# Nanobody design against a Cryobacterium N-acetyltransferase

Target, an N-acetyltransferase from Cryobacterium: MAHEFAHEPDDRRYTLRVDGQLACIVDYAINGNIIALTRTYTQPPQRGHGYAAELVEFAVTDIEATTDYRIVSSCWYVSAWFERHPERTGLLAR

Starting nanobody, numbered sequentially along the chain: QVQLVESGGGLVQAGGSLRLSCAASGSTSSIRLMGWYRQAPGKQRDFLAVINIRGITVYADSVKGRFTISRDNAKNTAYLQMNSLKVEDTAVYYCAARAKGFSGATYWGQGTQVTVSS

Here is the predicted structure of the unmutated complex.
């Protein structure tokens, strides 16, 4: 299954497409040096495959690599992701 | 501007190994993320792996345990070690890079062919 991760800055989101179909999104909002990850959504037929975790991991890694932003977790899924990845919590805003 | 040149592709028998290299040139101090994708004829481009300047990696599930991404920051080069190759790994392999700057473009190499024969 072909997984394509993308950053779509005009739509303020990260996306995962699987075999060309949009499977998962992570929405964000930026204020100053803060990027808030505000919503994760997986299309109903695509649920149960771990796509949200894959996409959050890609997004956090891209934000760390390409910005000096600090991350605010503004949705339940992203907060749980950071609980499972404590080594990445240095990226969070205080 | 960044230029990426892939090397190390070729023909290999199933079960074999190859190591791909991606050398970056140009404005390389801005490169923060390097990665590998592949595309088989008639298929969508498929994510394989990325690595950042601190060595944090993300892998596609399809290649975890068989492929390893690494980088040499001094040489501005990323590597993809591919083990236990299968016929379905046959594709053109592309290097990608992202620079600092949140809305910055992704730079792509021209690709290197990997062909896995049974």
């Amino acid at each position: 299954m072909a997984h394509e991760f993308a950053h779509e800055p005009d739509d303020r989101r990260y996306t995962l497409r699987v075999d060309g179909q949009l499977a998962c999104i992570v929405d964000y909002a930026i204020n100053g040096n803060i990027i808030a990850l505000t919503r994760t959504y997986t299309q109903p037929p695509q649920r149960g495959h771990g796509y949200a975790a894959e996409l959050v991991e890609f997004a956090v890694t891209d934000i760390e690599a390409t910005t000096d932003y600090r991350i605010v977790s503004s949705c339940w899924y992203v907060s749980a992701w950071f609980e499972r990845h404590p080594e990445r919590t240095g990226l969070l805003a205080r | 501007q960044v230029q990426l040149v892939e090397s190390g592709g070729g023909l290999v028998q199933a079960g074999g190994s190859l190591r791909l290299s991606c050398a970056a040139s140009g404005s390389t101090s801005s490169i923060r993320l390097m990665g590998w994708y592949r595309q088989a004829p008639g298929k969508q481009r498929d994510f394989l792996a990325v690595i950042n300047i601190r060595g944090i990696t993300v892998y596609a599930d399809s290649v975890k345990g068989r492929f390893t991404i690494s980088r040499d920051n001094a040489k501005n080069t990323a590597y993809l070690q591919m083990n236990s190759l299968k016929v379905e790994d046959t594709a053109v392999y592309y290097c990608a890079a992202r620079a600092k700057g949140f809305s910055g473009a992704t730079y792509w190499g021209q690709g290197t062919q990997v062909t896995v024969s049974s």

All structures and outcomes here are computed predictions, not experimental measurements.

## Trial 1

The binder's CDR3 changes phenylalanine 102 to tyrosine and serine 103 to arginine. Phe102 lies against the target's His7, Tyr14, Tyr28, Ile30, Ile35, Thr67 and Tyr69, and Ser103 against its Pro9.

The variant is predicted to bind far less strongly than the starting design, which remains the baseline. No reliable complex emerges. A hydroxyl may fit poorly in this largely hydrophobic site, or arginine may crowd Pro9.

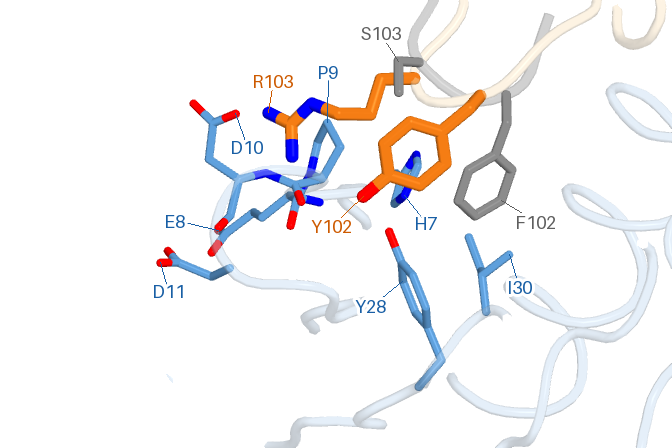
Phenylalanine 102 to tyrosine and serine 103 to arginine, overlaid on the starting pose, with old side chains gray, new ones orange and target residues, including His7, Pro9 and Tyr28, blue. These views use one predicted model apiece and draw its polar contacts as dashes; the description keeps to bonds found in a majority of the models.

## Trial 2

Arginine 32 changes to proline in CDR1, and arginine 54 to aspartate in CDR2. Arg32 rests on the target's Ala65, while Arg54 grazes its Glu64.

In the model, the pair is highly unfavorable to binding, and placement becomes uncertain. Proline could distort the loop, and aspartate could repel Glu64.

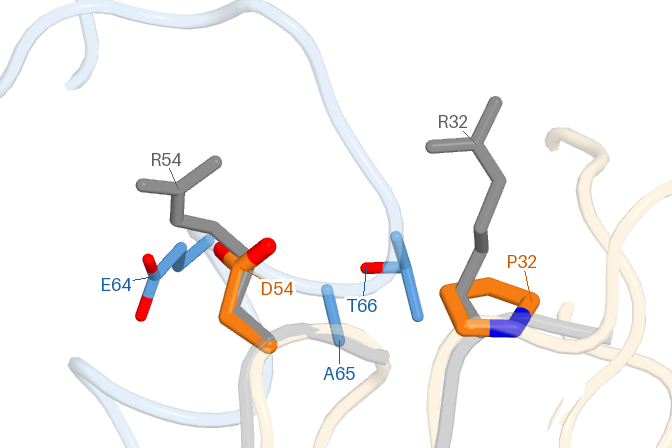
Arginine 32 to proline and arginine 54 to aspartate, overlaid on the starting pose near target Glu64 and Ala65.

## Trial 3

Leucine 33 changes to methionine in CDR1, and phenylalanine 102 to isoleucine. Leu33 touches the target's Ala65, while Phe102 occupies the aromatic-rich site and hydrogen-bonds through its backbone to target His7.

With both in place, predicted binding is stronger, and this design becomes the baseline. Met33 reaches the target's Thr61 and Asp62 as well as Ala65. Ile102 keeps the backbone bond and most neighbors, giving up Tyr14 and Ile35. The binder's Arg32 and Asn52 gain packing on the target helix, though its Lys100 loses a salt bridge to Asp68. Flexible methionine may follow the helix better, but either change could be responsible.

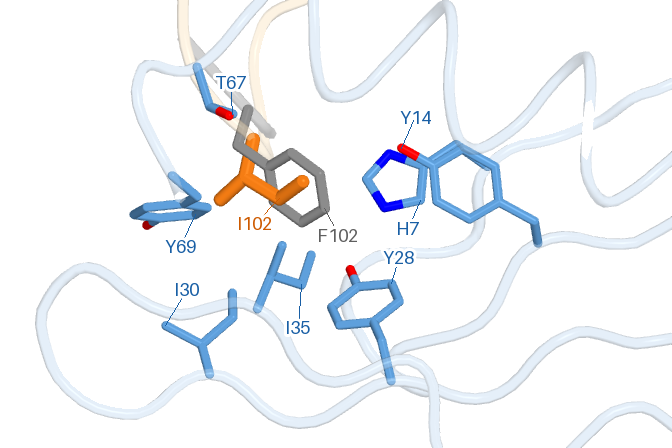
Phenylalanine 102 to isoleucine among target His7, Tyr28, Ile30 and Tyr69.

## Trial 4

Arginine 32 changes to methionine, and glycine 101 to tyrosine in CDR3. Arg32 contacts the target's Ala65 and Thr66, and Gly101 shares a backbone hydrogen bond with Thr66.

Introducing these changes sharply lowers predicted affinity. Both positions keep their contacts, which therefore do not explain the drop. The loop may need glycine's flexibility, or the acidic target may favor arginine's charge.

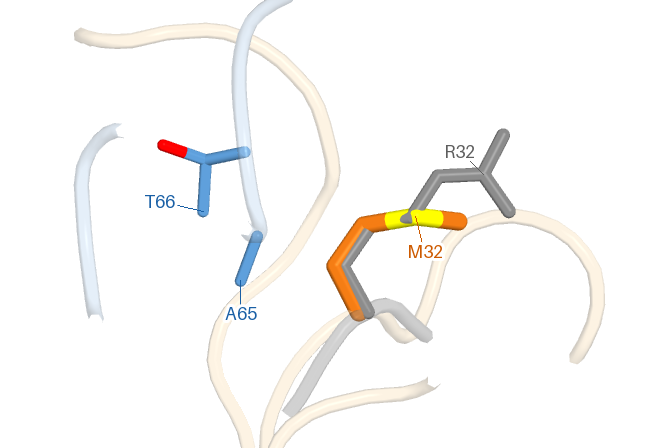
Arginine 32 to methionine beside target Ala65 and Thr66.

## Trial 5

Asparagine 52 changes to isoleucine in CDR2, and alanine 99 to serine in CDR3. Asn52 sits against the target's Ala65, and Ala99 only brushes its Thr66.

The computed result is tighter binding, and both changes enter the baseline. Ile52 covers Glu64 as well as Ala65, while Ser99 stays peripheral. Elsewhere, the binder's Met33 leaves Thr61 and its Arg54 approaches the like-charged target Arg88. Broader nonpolar packing on the helix is a plausible reason, although isoleucine's effect is not isolated.

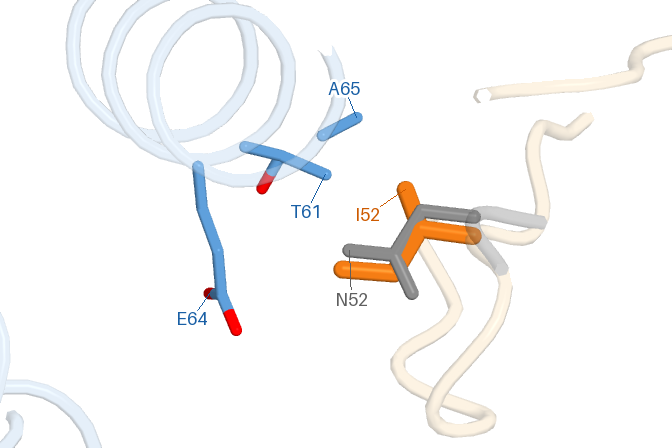
Asparagine 52 to isoleucine near target Thr61, Glu64 and Ala65.

## Trial 6

Arginine 32 changes to serine, and valine 58 to proline in CDR2. Arg32 lies on the target's Ala65 and Thr66, and Val58 on its Glu57 and Thr61.

Computationally, this variant binds less well than the baseline. Both positions retain their packing, and Ser32 adds a hydrogen bond to Ala65's backbone. However, the binder's Arg54 loses its salt bridge with Glu64, while its Ile56 settles against target Glu87 and Arg88. Proline may shift CDR2 at a cost that the new contacts do not repay.

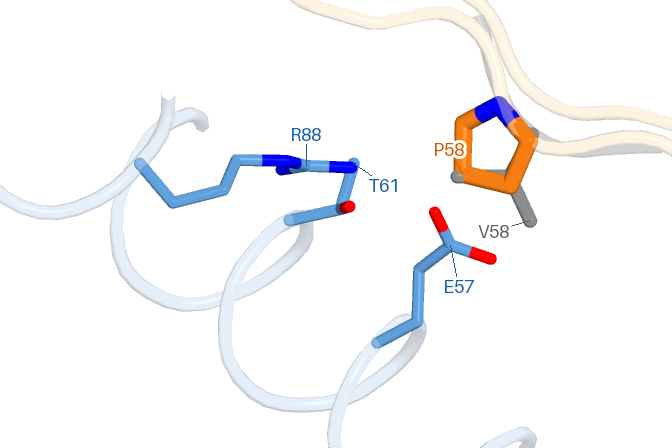
Valine 58 to proline near target Glu57, Thr61 and Arg88.

## Trial 7

Methionine 33 changes to glutamine, and isoleucine 102 to leucine. In the baseline, Met33 touches the target's Phe58, Asp62 and Ala65, and Ile102 its His7, Ile30, Thr67 and Tyr69.

The variant is expected to bind far less strongly, and no dependable pose is found. Glutamine's polar amide may suit the patch around Phe58 poorly, though leucine's different branching could also matter.

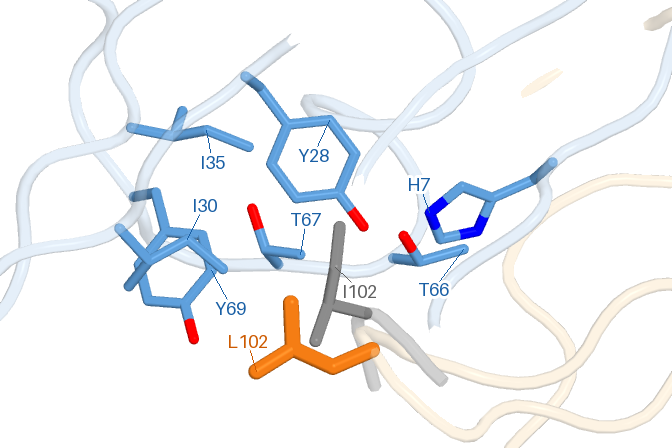
Isoleucine 102 to leucine, overlaid on the baseline pose among target His7, Ile30 and Tyr69.

## Trial 8

Arginine 54 changes to histidine, and lysine 100 to aspartate in CDR3. Arg54 forms a salt bridge with the target's Glu64, near its Arg88, while Lys100 skims its Thr66.

This combination is predicted to be very unfavorable to binding, leaving the complex unresolved. Two positive charges disappear and a negative one arrives, which probably suits the acidic helix badly.

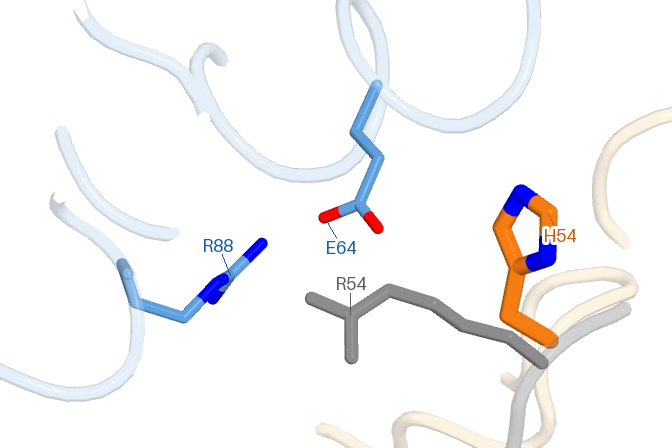
Arginine 54 to histidine, overlaid on the baseline pose beside target Glu64 and Arg88.

## Trial 9

Serine 99 changes to leucine, and isoleucine 102 to arginine. Ser99 hardly meets the target's Thr66, whereas Ile102 nestles among its His7, Ile30, Thr67 and Tyr69.

With these in place, modelled binding is about the same, and the baseline is kept. Leu99 remains marginal. Arg102 contacts only Tyr69, through packing and a hydrogen bond. The binder's Arg98 gains a hydrogen bond to His7 but leaves Thr66, and its Met33 leaves Ala65. The new polar bonds may offset the lost packing.

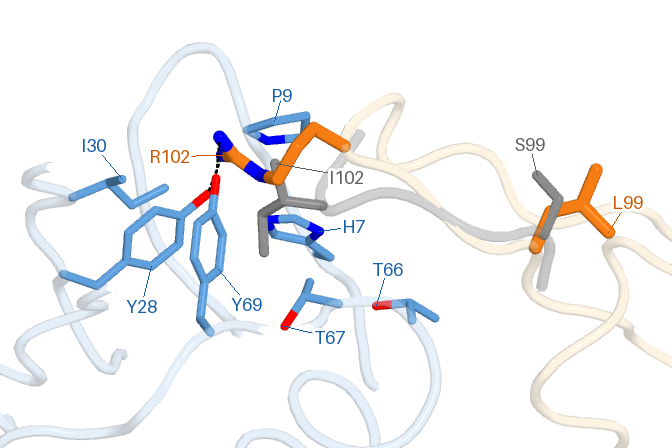
Isoleucine 102 to arginine and serine 99 to leucine near target His7, Thr66 and Tyr69.

## Trial 10

Isoleucine 52 changes back to asparagine, and serine 103 changes to tryptophan. Ile52 covers the target's Glu64 and Ala65, and Ser103 meets its Pro9.

Introducing the pair greatly lowers computed affinity. Asn52 hydrogen-bonds to Glu64 and Trp103 reaches Asp10 as well as Pro9, but the binder's Ile102 loses its backbone bond to His7. The bulky indole may displace CDR3, compounding the loss of isoleucine's packing.

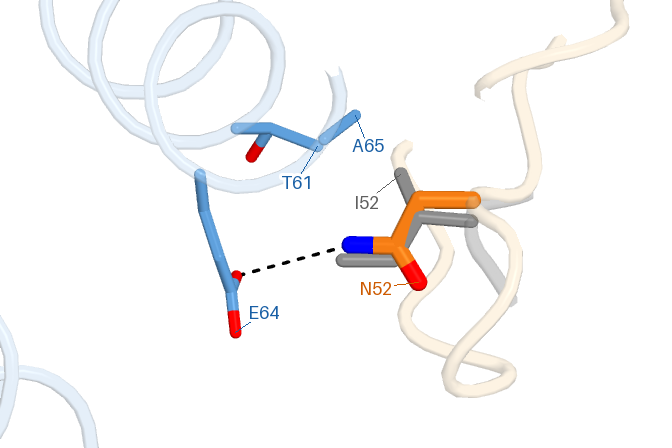
Isoleucine 52 to asparagine near target Thr61, Glu64 and Ala65.

## Trial 11

Methionine 33 changes to tyrosine, and arginine 98 to aspartate in CDR3. Met33 contacts the target's Phe58, Asp62 and Ala65. Arg98 makes a salt bridge to that same Asp62 and leans on Thr66.

The calculation gives much weaker binding, with no settled arrangement. Aspartate would replace attraction to Asp62 with repulsion, and a rigid tyrosine ring may crowd the helix.

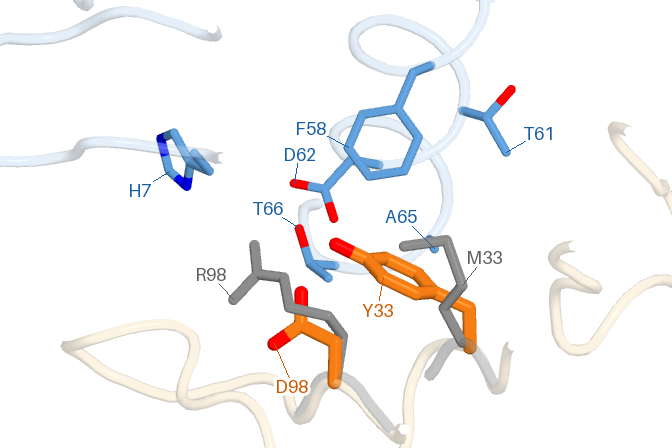
Methionine 33 to tyrosine and arginine 98 to aspartate, overlaid on the baseline pose near target Phe58 and Asp62.

## Trial 12

Arginine 98 changes to asparagine, and serine 103 to aspartate. Arg98 pairs with the target's Asp62, and Ser103 adjoins its Pro9.

Computationally, this binder compares very unfavorably with the baseline and cannot be placed reliably. Neutral asparagine cannot form the salt bridge, and Asp103 may be repelled by the acidic residues flanking Pro9.

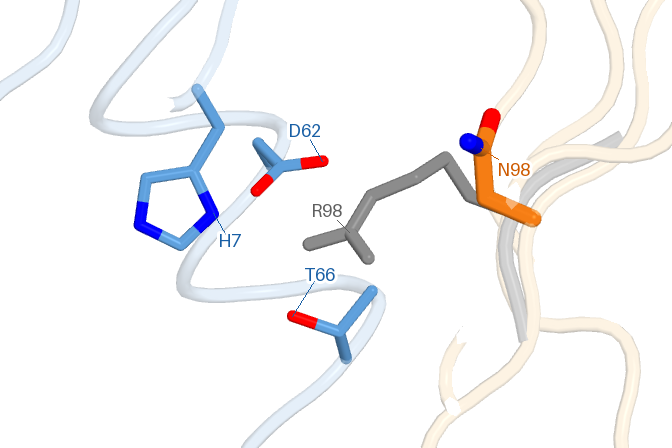
Arginine 98 to asparagine, overlaid on the baseline pose near target His7, Asp62 and Thr66.

## Trial 13

Isoleucine 56 changes to asparagine in CDR2, and arginine 98 to serine. Ile56 lightly touches the target's Thr61, Glu64 and Arg88, while Arg98 engages its Asp62 and Thr66.

The variant appears in the model to bind far less strongly, without a credible pose. Since Ile56 makes little contact, losing arginine's charge and reach is the likelier cause.

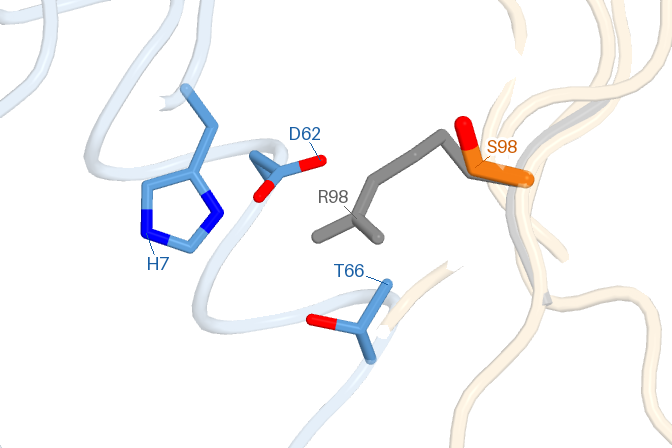
Arginine 98 to serine, overlaid on the baseline pose near target Asp62 and Thr66.

## Trial 14

Methionine 33 changes back to leucine, and arginine 98 changes to asparagine. Both original side chains contact the target's Asp62, Met33 by packing and Arg98 by charge pairing.

The combination is computed to be strongly unfavorable to binding, and docking is uncertain. The starting design accommodates Leu33, so suspicion falls mainly on the missing salt bridge.

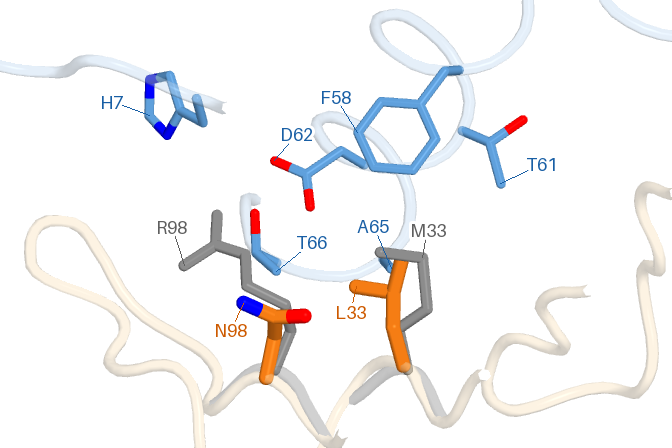
Methionine 33 to leucine and arginine 98 to asparagine, overlaid on the baseline pose near target Phe58, Asp62 and Ala65.

## Trial 15

Arginine 98 changes to proline, and glycine 101 to threonine. Arg98 holds the target's Asp62, and Gly101 bonds to the backbone of its Thr66.

With both in place, predicted binding is far weaker, and no convincing complex forms. Besides removing the charge, the pair restricts the backbone, which may reshape CDR3.

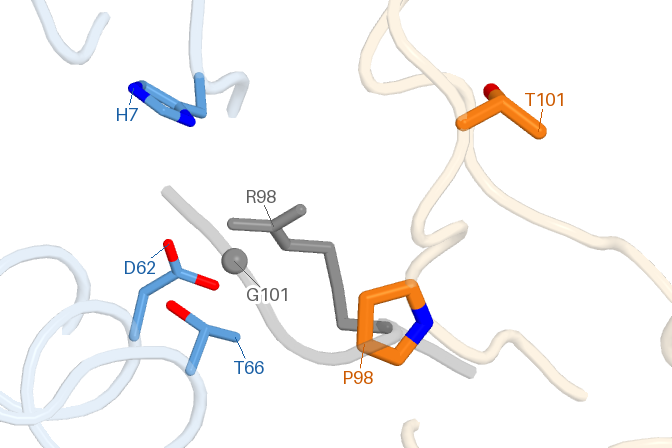
Arginine 98 to proline and glycine 101 to threonine, overlaid on the baseline pose near target Asp62 and Thr66.

## Trial 16

Methionine 33 changes to tyrosine, and isoleucine 52 to arginine. Both original residues rest on the target's Ala65, with Met33 also reaching Phe58 and Asp62, and Ile52 reaching Glu64.

Introducing them lowers expected affinity steeply and leaves the pose in doubt. Arg98 is intact here, so its presence is not enough. Two larger side chains may hold the binder away from the helix.

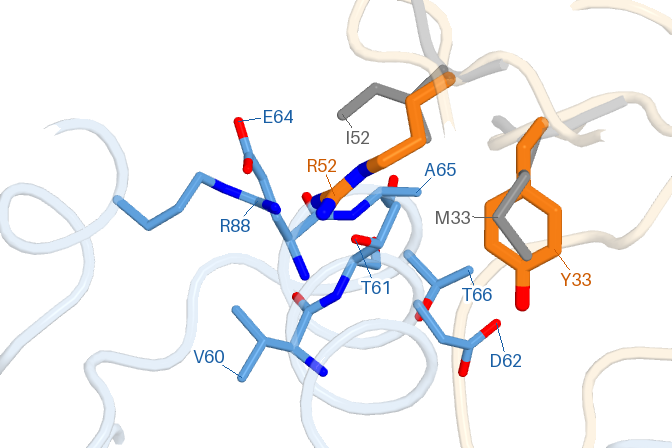
Methionine 33 to tyrosine and isoleucine 52 to arginine, overlaid on the baseline pose near target Asp62, Glu64 and Ala65.

## Trial 17

Arginine 32 changes to tyrosine, and arginine 98 to serine. Arg32 covers the target's Ala65 and Thr66, and Arg98 bridges to its Asp62.

The computed outcome is much weaker binding, with no trustworthy placement. Every variant lacking Arg98 behaves this way whatever the accompanying change, which suggests that its salt bridge anchors the interface.

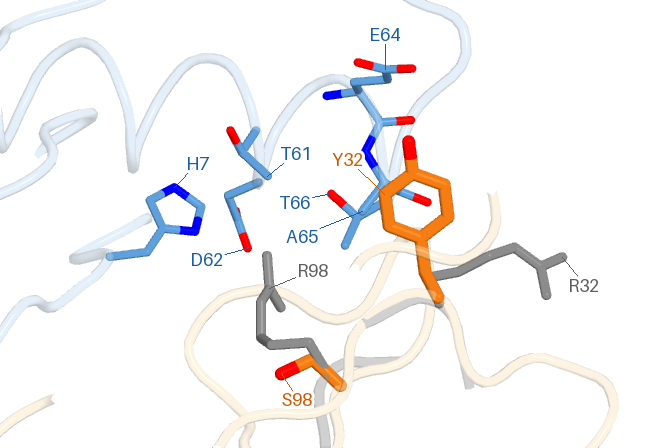
Arginine 98 to serine and arginine 32 to tyrosine, overlaid on the baseline pose near target Asp62, Ala65 and Thr66.

## Trial 18

Isoleucine 52 changes to valine, and isoleucine 56 to glutamine. Ile52 spans the target's Glu64 and Ala65, while Ile56 brushes its Thr61, Glu64 and Arg88.

Computationally, this binder does worse than the baseline. Val52 reaches only Ala65, and Gln56 stays peripheral. The binder's Arg54 loses its salt bridge with Glu64, and its Phe47 parts from target Phe58. The shorter valine may loosen CDR2's fit, though glutamine could contribute.

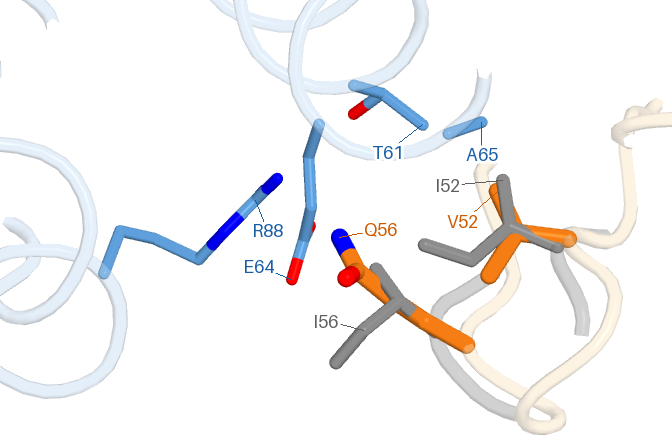
Isoleucine 52 to valine and isoleucine 56 to glutamine near target Thr61, Glu64, Ala65 and Arg88.

## What the predictions favor

The best design comes from trial 5 and carries Met33, Ile52, Ser99 and Ile102. It has a confidently modelled interface and is predicted to bind far better than the start.

Final sequence: QVQLVESGGGLVQAGGSLRLSCAASGSTSSIRMMGWYRQAPGKQRDFLAVIIIRGITVYADSVKGRFTISRDNAKNTAYLQMNSLKVEDTAVYYCAARSKGISGATYWGQGTQVTVSS

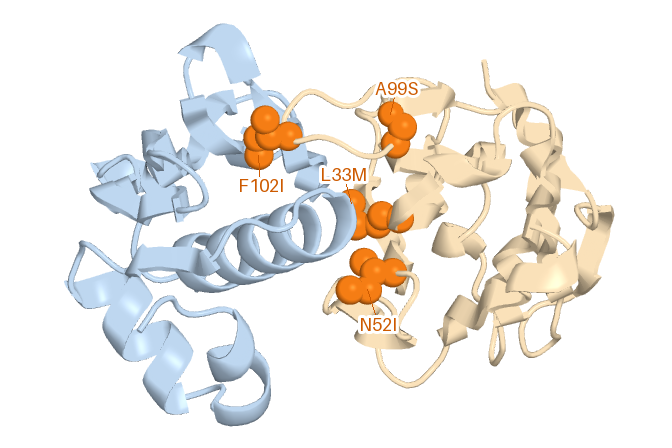
The whole final complex, with the target pale blue, the binder pale orange and changed side chains as orange spheres.

On the target's acidic helix, the predictions favor positive charge alongside moderately sized nonpolar side chains. The binder's Arg98 pairs with Asp62 and its Arg54 with Glu64, while Met33 and Ile52 cover the surface around Ala65, supported by Arg32 and Val58. The binder's framework adds backbone bonding from Phe47 to target His3 and a salt bridge from Arg45 to target Glu4.

In CDR3, the favored arrangement is glycine at 101, bonded to target Thr66, isoleucine at 102, beside target His7 and Tyr69, and a small serine at 103. Position 102 has some latitude, since arginine there, together with Leu99, leaves predicted binding about level.

The predictions argue most consistently against replacing Arg98. They also disfavor new acidic residues or prolines in the binding loops, tyrosine or glutamine at 33, and bulk at 101 or 103. Because every trial pairs two changes, these individual preferences remain inferences.